# Designing a minibinder for a plasmid antidote protein

The target was a plasmid maintenance system antidote protein from the Terrabacteria group. Its site was a mostly helical surface, with aromatic and aliphatic side chains bordered by charged ones.

Target sequence: MSKAEYKELVAFHPGYYLKEIIEDMGITQDEFAKRLETSGKNLSDLLNGKSKLSNEIALKLSIMFGTSTDVWLNLQKLIMRKL

Starting minibinder, 94 residues: SESAKRLVFLAESLIIVFRRGVREGDELVMDVKYHMARIALRLFVRKYHRVVLEEGDLEEGREMRRELRRLLEMAEEVGDPKLIRLFREAYRAI

Predicted structure:
């Protein structure tokens, strides 16, 4: 995989952003999973790029961060376009 | 420090993908990557302040400032005013 292809993949995957967000919040991954109403396994798969961002989780993230209701949903649209 | 390196990598990647969006006129890509970059930069600035103000690691702080300067230069090369302002504001915050 080229460096450019890897960088594009990383920028696409929400897991990289979420890991940094969880660290900034100062809570555990298990606590974050509870707030998203999902299992620790489902969150772990998402954080490690093994699963796609679900519409339900995208909506919860938009609500949780309160900045743009469409940011995470639009990220989902991009993922569906390329995957 | 590994977190800081990951944030730089994310921000750099977001600039690269945003630039492709500009070239292709892909407004969805531009909007998503702009907002993801805003999140990444907020986290980077918070990390900078913890490193410098709470941990007192001035050498790491200088490295982080150099990396953000490089990212700002990349954003300036893209030429999008909103993207440039985003990185300029982050640079001014440290």
């Amino acid at each position: 995989m080229s460096k450019a292809e890897y960088k594009e993949l990383v920028a696409f995957h929400p897991g990289y952003y979420l890991k940094e967000i969880i660290e900034d919040m100062g809570i555990t991954q298990d606590e974050f999973a509870k707030r998203l109403e999902t299992s620790g396994k489902n969150l772990s798969d998402l954080l490690n790029g093994k699963s796609k961002l679900s519409n339900e989780i995208a909506l919860k993230l938009s609500i949780m961060f309160g900045t743009s209701t469409d940011v995470w949903l639009n990220l989902q649209k991009l993922i569906m376009r390329k995957l | 420090s590994e977190s800081a390196k990951r944030l730089v990598f994310l921000a750099e990647s977001l600039i690269i993908v945003f630039r492709r969006g500009v070239r292709e006129g892909d407004e969805l890509v531009m909007d998503v990557k702009y907002h993801m970059a805003r999140i990444a930069l907020r986290l980077f600035v918070r990390k900078y302040h913890r490193v410098v103000l709470e941990e007192g690691d001035l050498e790491e702080g200088r490295e982080m400032r150099r990396e953000l300067r490089r990212l700002l230069e990349m954003a300036e090369e893209v030429g999008d005013p909103k993207l440039i302002r985003l990185f300029r504001e982050a640079y001014r915050a440290i």

The binder's first two helices lay against the target's F12, Y17, I21, V71, W72, L75 and L78, and formed salt bridges to its K7, E8, E20, E23, D24 and R81. All structures and outcomes here were computed, not measured. Each mutant was made from the best design so far, the incumbent, and every swap refers to a binder position.

1. Summary for R20H, V32Y and L43K: a large predicted setback. The binder's R20 had paired with target E8, while V32 had rested on target N74, L75 and L78, and L43 on target E20, I21 and D24. The mutant could not be placed reliably. A lost salt bridge, a crowded tyrosine or a charge beside target I21 could each have contributed.

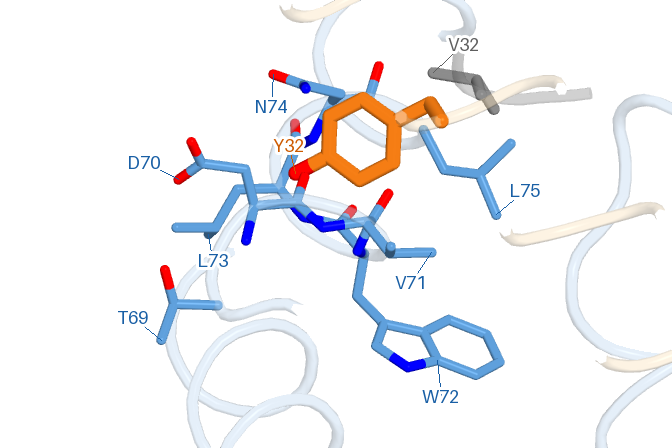
V32Y overlaid on the earlier pose near target V71, N74 and L75, with the old side chain gray, the new one orange and target residues blue. Each close-up shows one of several predicted models, with close polar atoms joined by dashes; the text follows the consensus of the predictions, so the two can differ.

2. Bottom line on L14A, I16Y and R38K: improved predicted binding, and a new incumbent. On helix 1, isoleucine 16 had only grazed target K7, whereas tyrosine packed against both A4 and K7. Alanine 14 drew back from target Y17, and position 38 had no lasting contact either way. The tyrosine's longer reach was a plausible cause, though it was never tested alone.

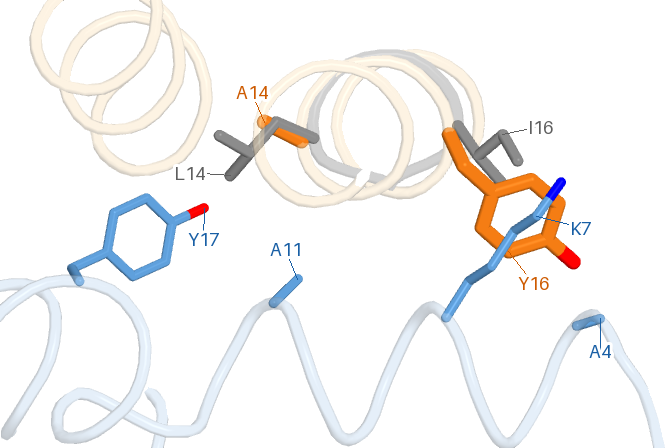
I16Y and L14A beside target A4, K7, A11 and Y17.

3. The interaction between the target and the R20N, D26W, I39M mutant was predicted to suffer badly. The binder's R20 and loop residue D26 had formed salt bridges with target E8 and R81, respectively, while I39 had brushed target I21, V71 and W72. No dependable pose emerged, perhaps because neutral replacements could not preserve those charge pairs.

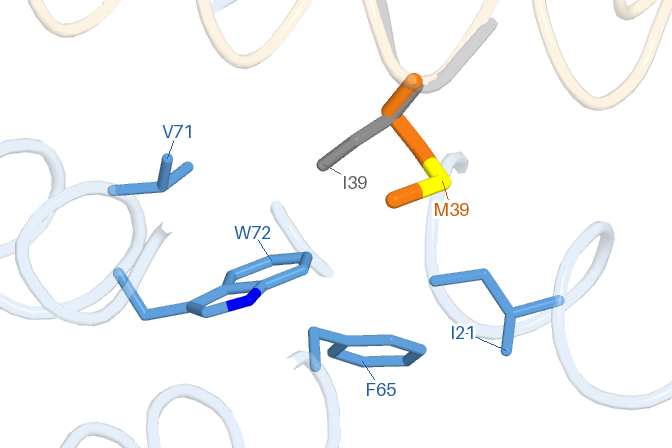
I39M overlaid on the earlier pose, with target I21, F65, V71 and W72.

4. Summary for L10R, K33F and M36W: a major computed setback. Binder L10 had lain against target Y16 and Y17, K33 against target A11 and F12, and M36 against target Y17, V71 and W72. The new arrangement was uncertain, but an arginine and bulky rings may have been too much for this close-fitting, largely nonpolar surface.

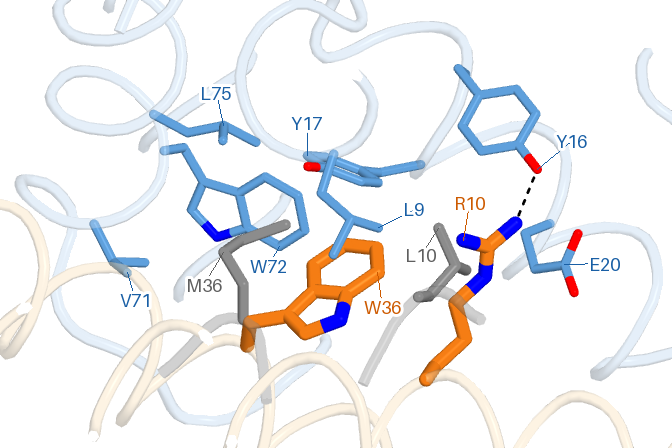
L10R and M36W among target Y16, Y17, E20, V71, W72 and L75.

5. Bottom line on R6N, F9D, S13Q and L28S: much poorer predicted binding. The swaps removed the arginine that paired with target E20 and E23, the ring on target Y6, K7 and V10, and the leucine on target N74 and L78. They also enlarged a serine sitting against target K7 and A11. Without a trustworthy pose, no single cause stood out.

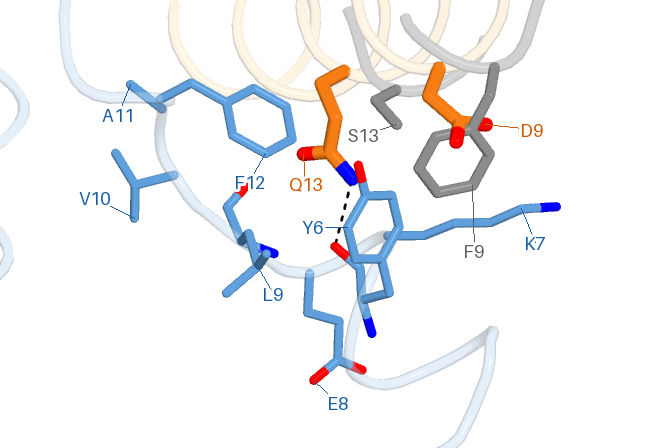
S13Q and F9D near target Y6, K7, V10 and A11.

6. With F9W, L10M and D31E, the modelled interaction suffered greatly. Tryptophan 9 kept the packing on target Y6, K7 and V10, and position 31 still only skimmed target N74. Methionine 10 touched target Y17 and E20, but lost leucine's contact with target Y16 and a backbone hydrogen bond to Y17. That made position 10 a reasonable suspect, although the contact changes were modest for such a fall.

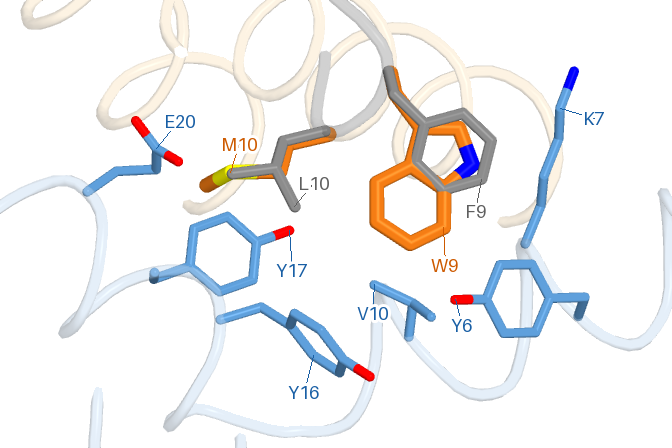
L10M and F9W with target Y6, K7, V10, Y16, Y17 and E20.

7. Summary for R6L, L7Y, E12K and D26M: a severe predicted setback. Binder R6 had paired with target E20 and E23, E12 with target K7, and D26 with target R81, while L7 had leaned on target E20. The complex could not be modelled with confidence. Removing complementary charges, and putting a lysine opposite target K7, probably undermined it.

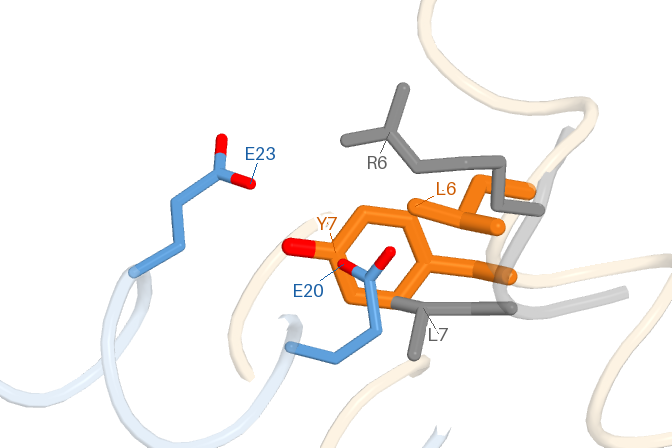
R6L and L7Y overlaid on the earlier pose beside target E20 and E23.

8. Bottom line on D26Y, K33Y and L43N: far poorer computed binding, with no reliable placement. The binder gave up its acidic partner for target R81, put a broad ring where lysine had met target A11 and F12, and lost the leucine covering target E20, I21 and D24. Polar asparagine may have been a poor match for I21, but its effect could not be separated from the others.

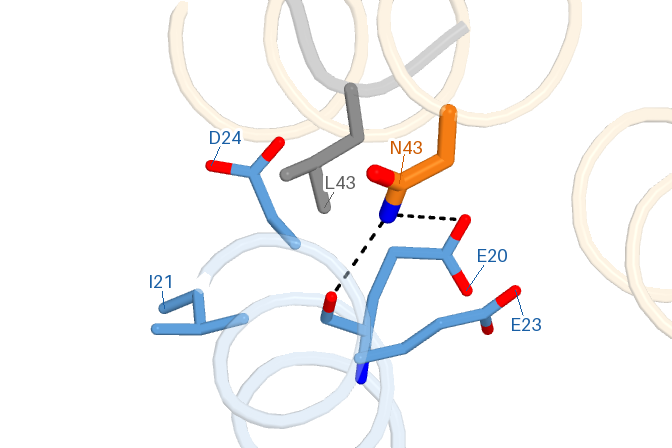
L43N next to target E20, I21, E23 and D24.

9. The interaction between the target and the F9M, K33R, R50Q mutant was expected to suffer heavily. In the incumbent, F9 had covered target Y6, K7 and V10, K33 had hydrogen-bonded to the backbone of target A11, and R50 had paired with target D24. The mutant's pose was too uncertain to interpret, though the missing charge at 50 and the bulkier charged group at 33 were both candidates.

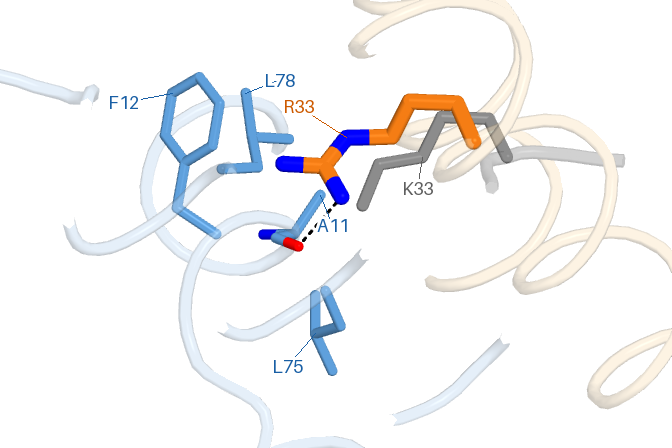
K33R among target A11, F12, L75 and L78.

10. Summary for K33M: a large predicted improvement, which made this mutant the incumbent. On helix 2, methionine kept lysine's packing against target A11 and F12 while giving up the hydrogen bond to the A11 backbone. As a lone swap, it earned the credit. Burying a charge is costly, so a similarly slender but neutral side chain probably suited this nonpolar patch better.

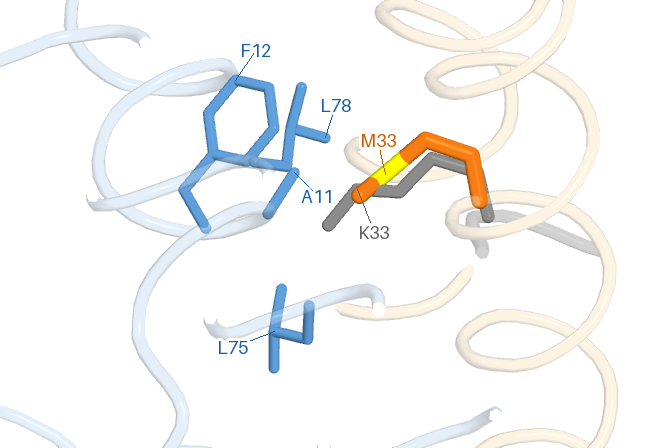
K33M among target A11, F12, L75 and L78.

11. Bottom line on E24K: predicted binding essentially unaffected, so the incumbent stayed. Neither glutamate nor lysine at this helix 1 position held a contact with the target, which likely explained why even a charge reversal mattered so little.

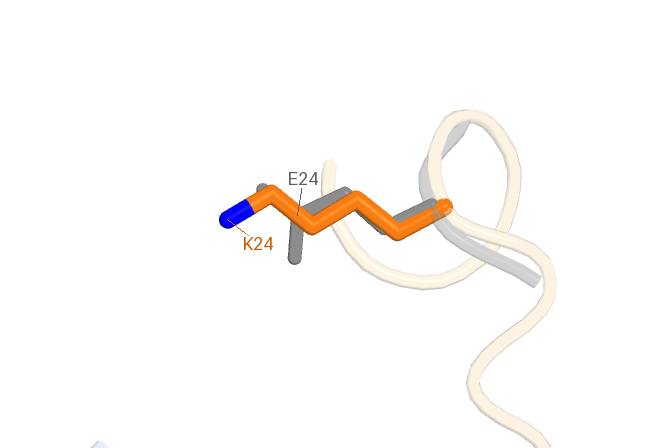
E24K, with no target residue near enough to be drawn.

12. With F9N, R23E, A40V and R66N, the modelled interaction benefited, and all four swaps were carried forward. Asparagine 9 traded the ring's packing for a hydrogen bond to target Y6. Valine 40 reached target Y17, where alanine had made no lasting contact. Binder positions 23 and 66 stayed off the interface. Either new contact could have helped, but neither was isolated.

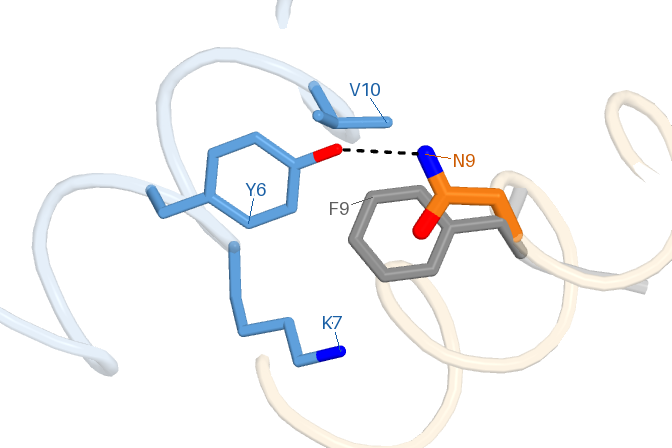
F9N beside target Y6, K7 and V10.

13. Summary for R6Y, V17Y and H35T: a large computed setback. Tyrosine 6 only grazed target E20, losing arginine's salt bridges to E20 and E23, and binder S3 lost its hydrogen bonds to the same residues. Tyrosine 17 gained a hydrogen bond to the target's E8 backbone, but binder Y16 slipped off target A4. Threonine 35 still touched target V71. The loosened grip on the acidic patch seemed the likeliest cause.

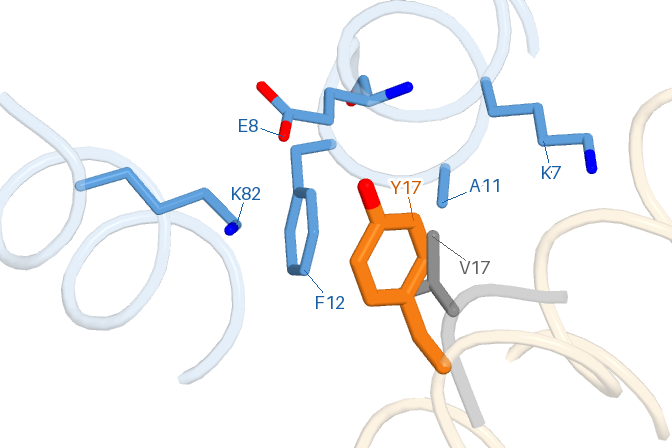
V17Y with target K7, E8, A11, F12 and K82.

14. Bottom line on V29N, M33E and R42M: much poorer predicted binding. Glutamate 33 lost methionine's packing on target A11 and F12 and made only glancing contacts. Asparagine 29 stayed on target L78 and added a hydrogen bond to R81, while position 42 remained uninvolved. Helix 1 gained packing on target F12, but binder S3, N9 and L10 lost contacts with target E20, Y6 and Y16, respectively. The result fitted the idea that charge at 33 was unwelcome.

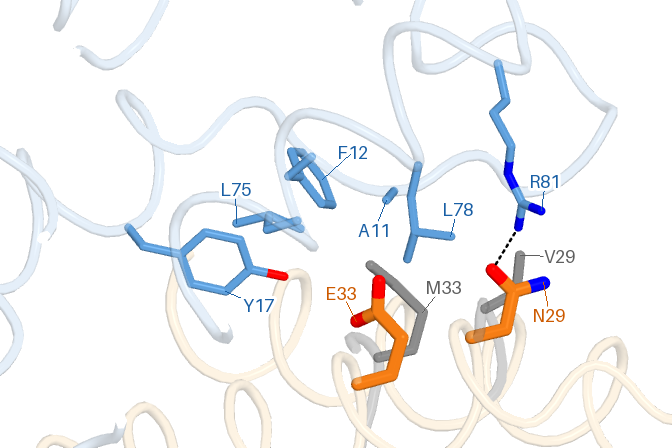
M33E and V29N near target A11, F12, Y17, L75, L78 and R81.

15. The interaction between the target and the N9M, D26W, V29F mutant was predicted to suffer sharply. Tryptophan 26 lost the salt bridge to target R81 and found no steady partner, while phenylalanine 29 reached target L83 as well as L78. The binder shifted: methionine 9 met target F12 instead of Y6, and binder E12 and S13 let go of target K7. The added nonpolar contacts apparently did not repay the polar ones lost.

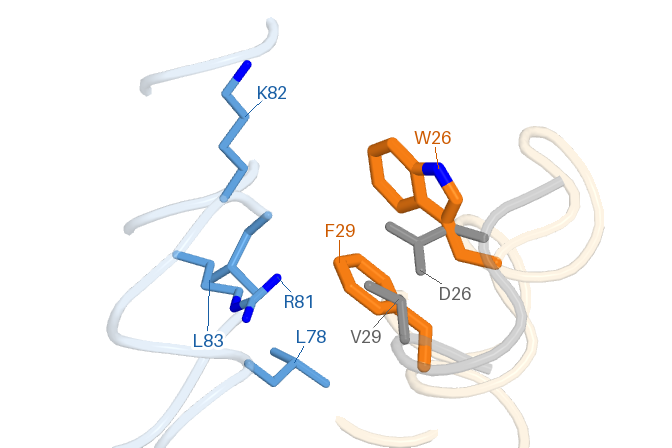
V29F and D26W beside target L78, R81, K82 and L83.

16. Summary for R6H, L10V and M36L: a major predicted setback. Histidine 6 hydrogen-bonded to target E20 but lacked arginine's salt bridges. Valine 10 no longer reached target Y16, and leucine 36 kept target Y17 but lost W72 and L75. Binder R50 also parted from target D24. These fairly conservative swaps seemed to sacrifice both charge and reach.

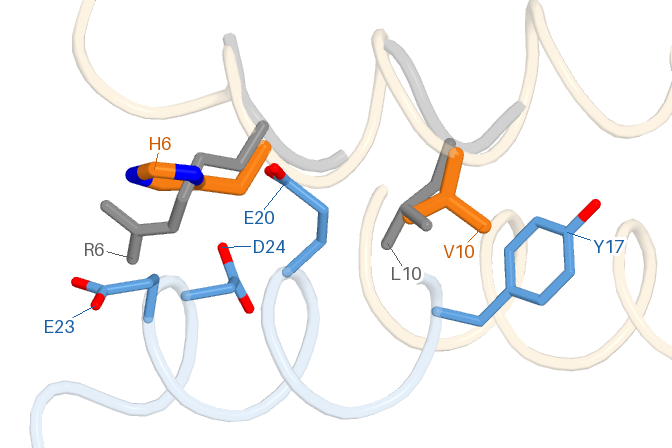
R6H and L10V near target Y17, E20, E23 and D24, with the old binder overlaid on the new pose.

The best design was mutant 12, carrying F9N, L14A, I16Y, R23E, K33M, R38K, A40V and R66N. It had a confidently modelled interface and was predicted to bind far better than the starting design.

Final sequence: SESAKRLVNLAESAIYVFRRGVEEGDELVMDVMYHMAKIVLRLFVRKYHRVVLEEGDLEEGREMRNELRRLLEMAEEVGDPKLIRLFREAYRAI

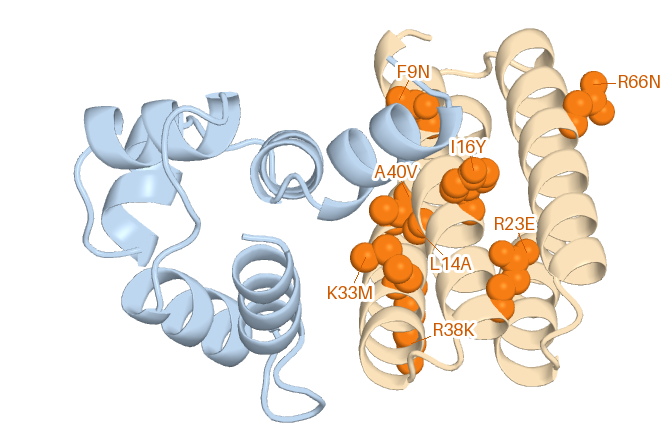
The final complex, with the target pale blue, the binder pale orange and side chains that differ from the start as orange spheres.

The predictions favored a binder with a nonpolar center that fitted closely. The clearest lesson was methionine rather than lysine at 33, against target A11 and F12. Around it, binder L10, M36 and V40 packed on target Y17, V17 lay on target A11 and F12, and I39 and L43 covered target I21. Binder L28, V29, V32 and H35 lined the target's stretch from V71 to L78. Tyrosine at 16, asparagine at 9 and valine at 40 each made new contacts in improved mutants, though always alongside other swaps.

At the rim, the predictions favored complementary charges: arginines at binder 6, 20, 46 and 50 for the target's E8, E20, E23 and D24, and acidic residues at binder 12 and 26 for its K7 and R81. Every mutant that replaced a salt-bridging residue was predicted to fare far worse, although each carried other swaps too. The changes to avoid appeared to be trading those charges for hydrophobic bulk, putting charge into the nonpolar center, and crowding or shortening side chains that already fitted there.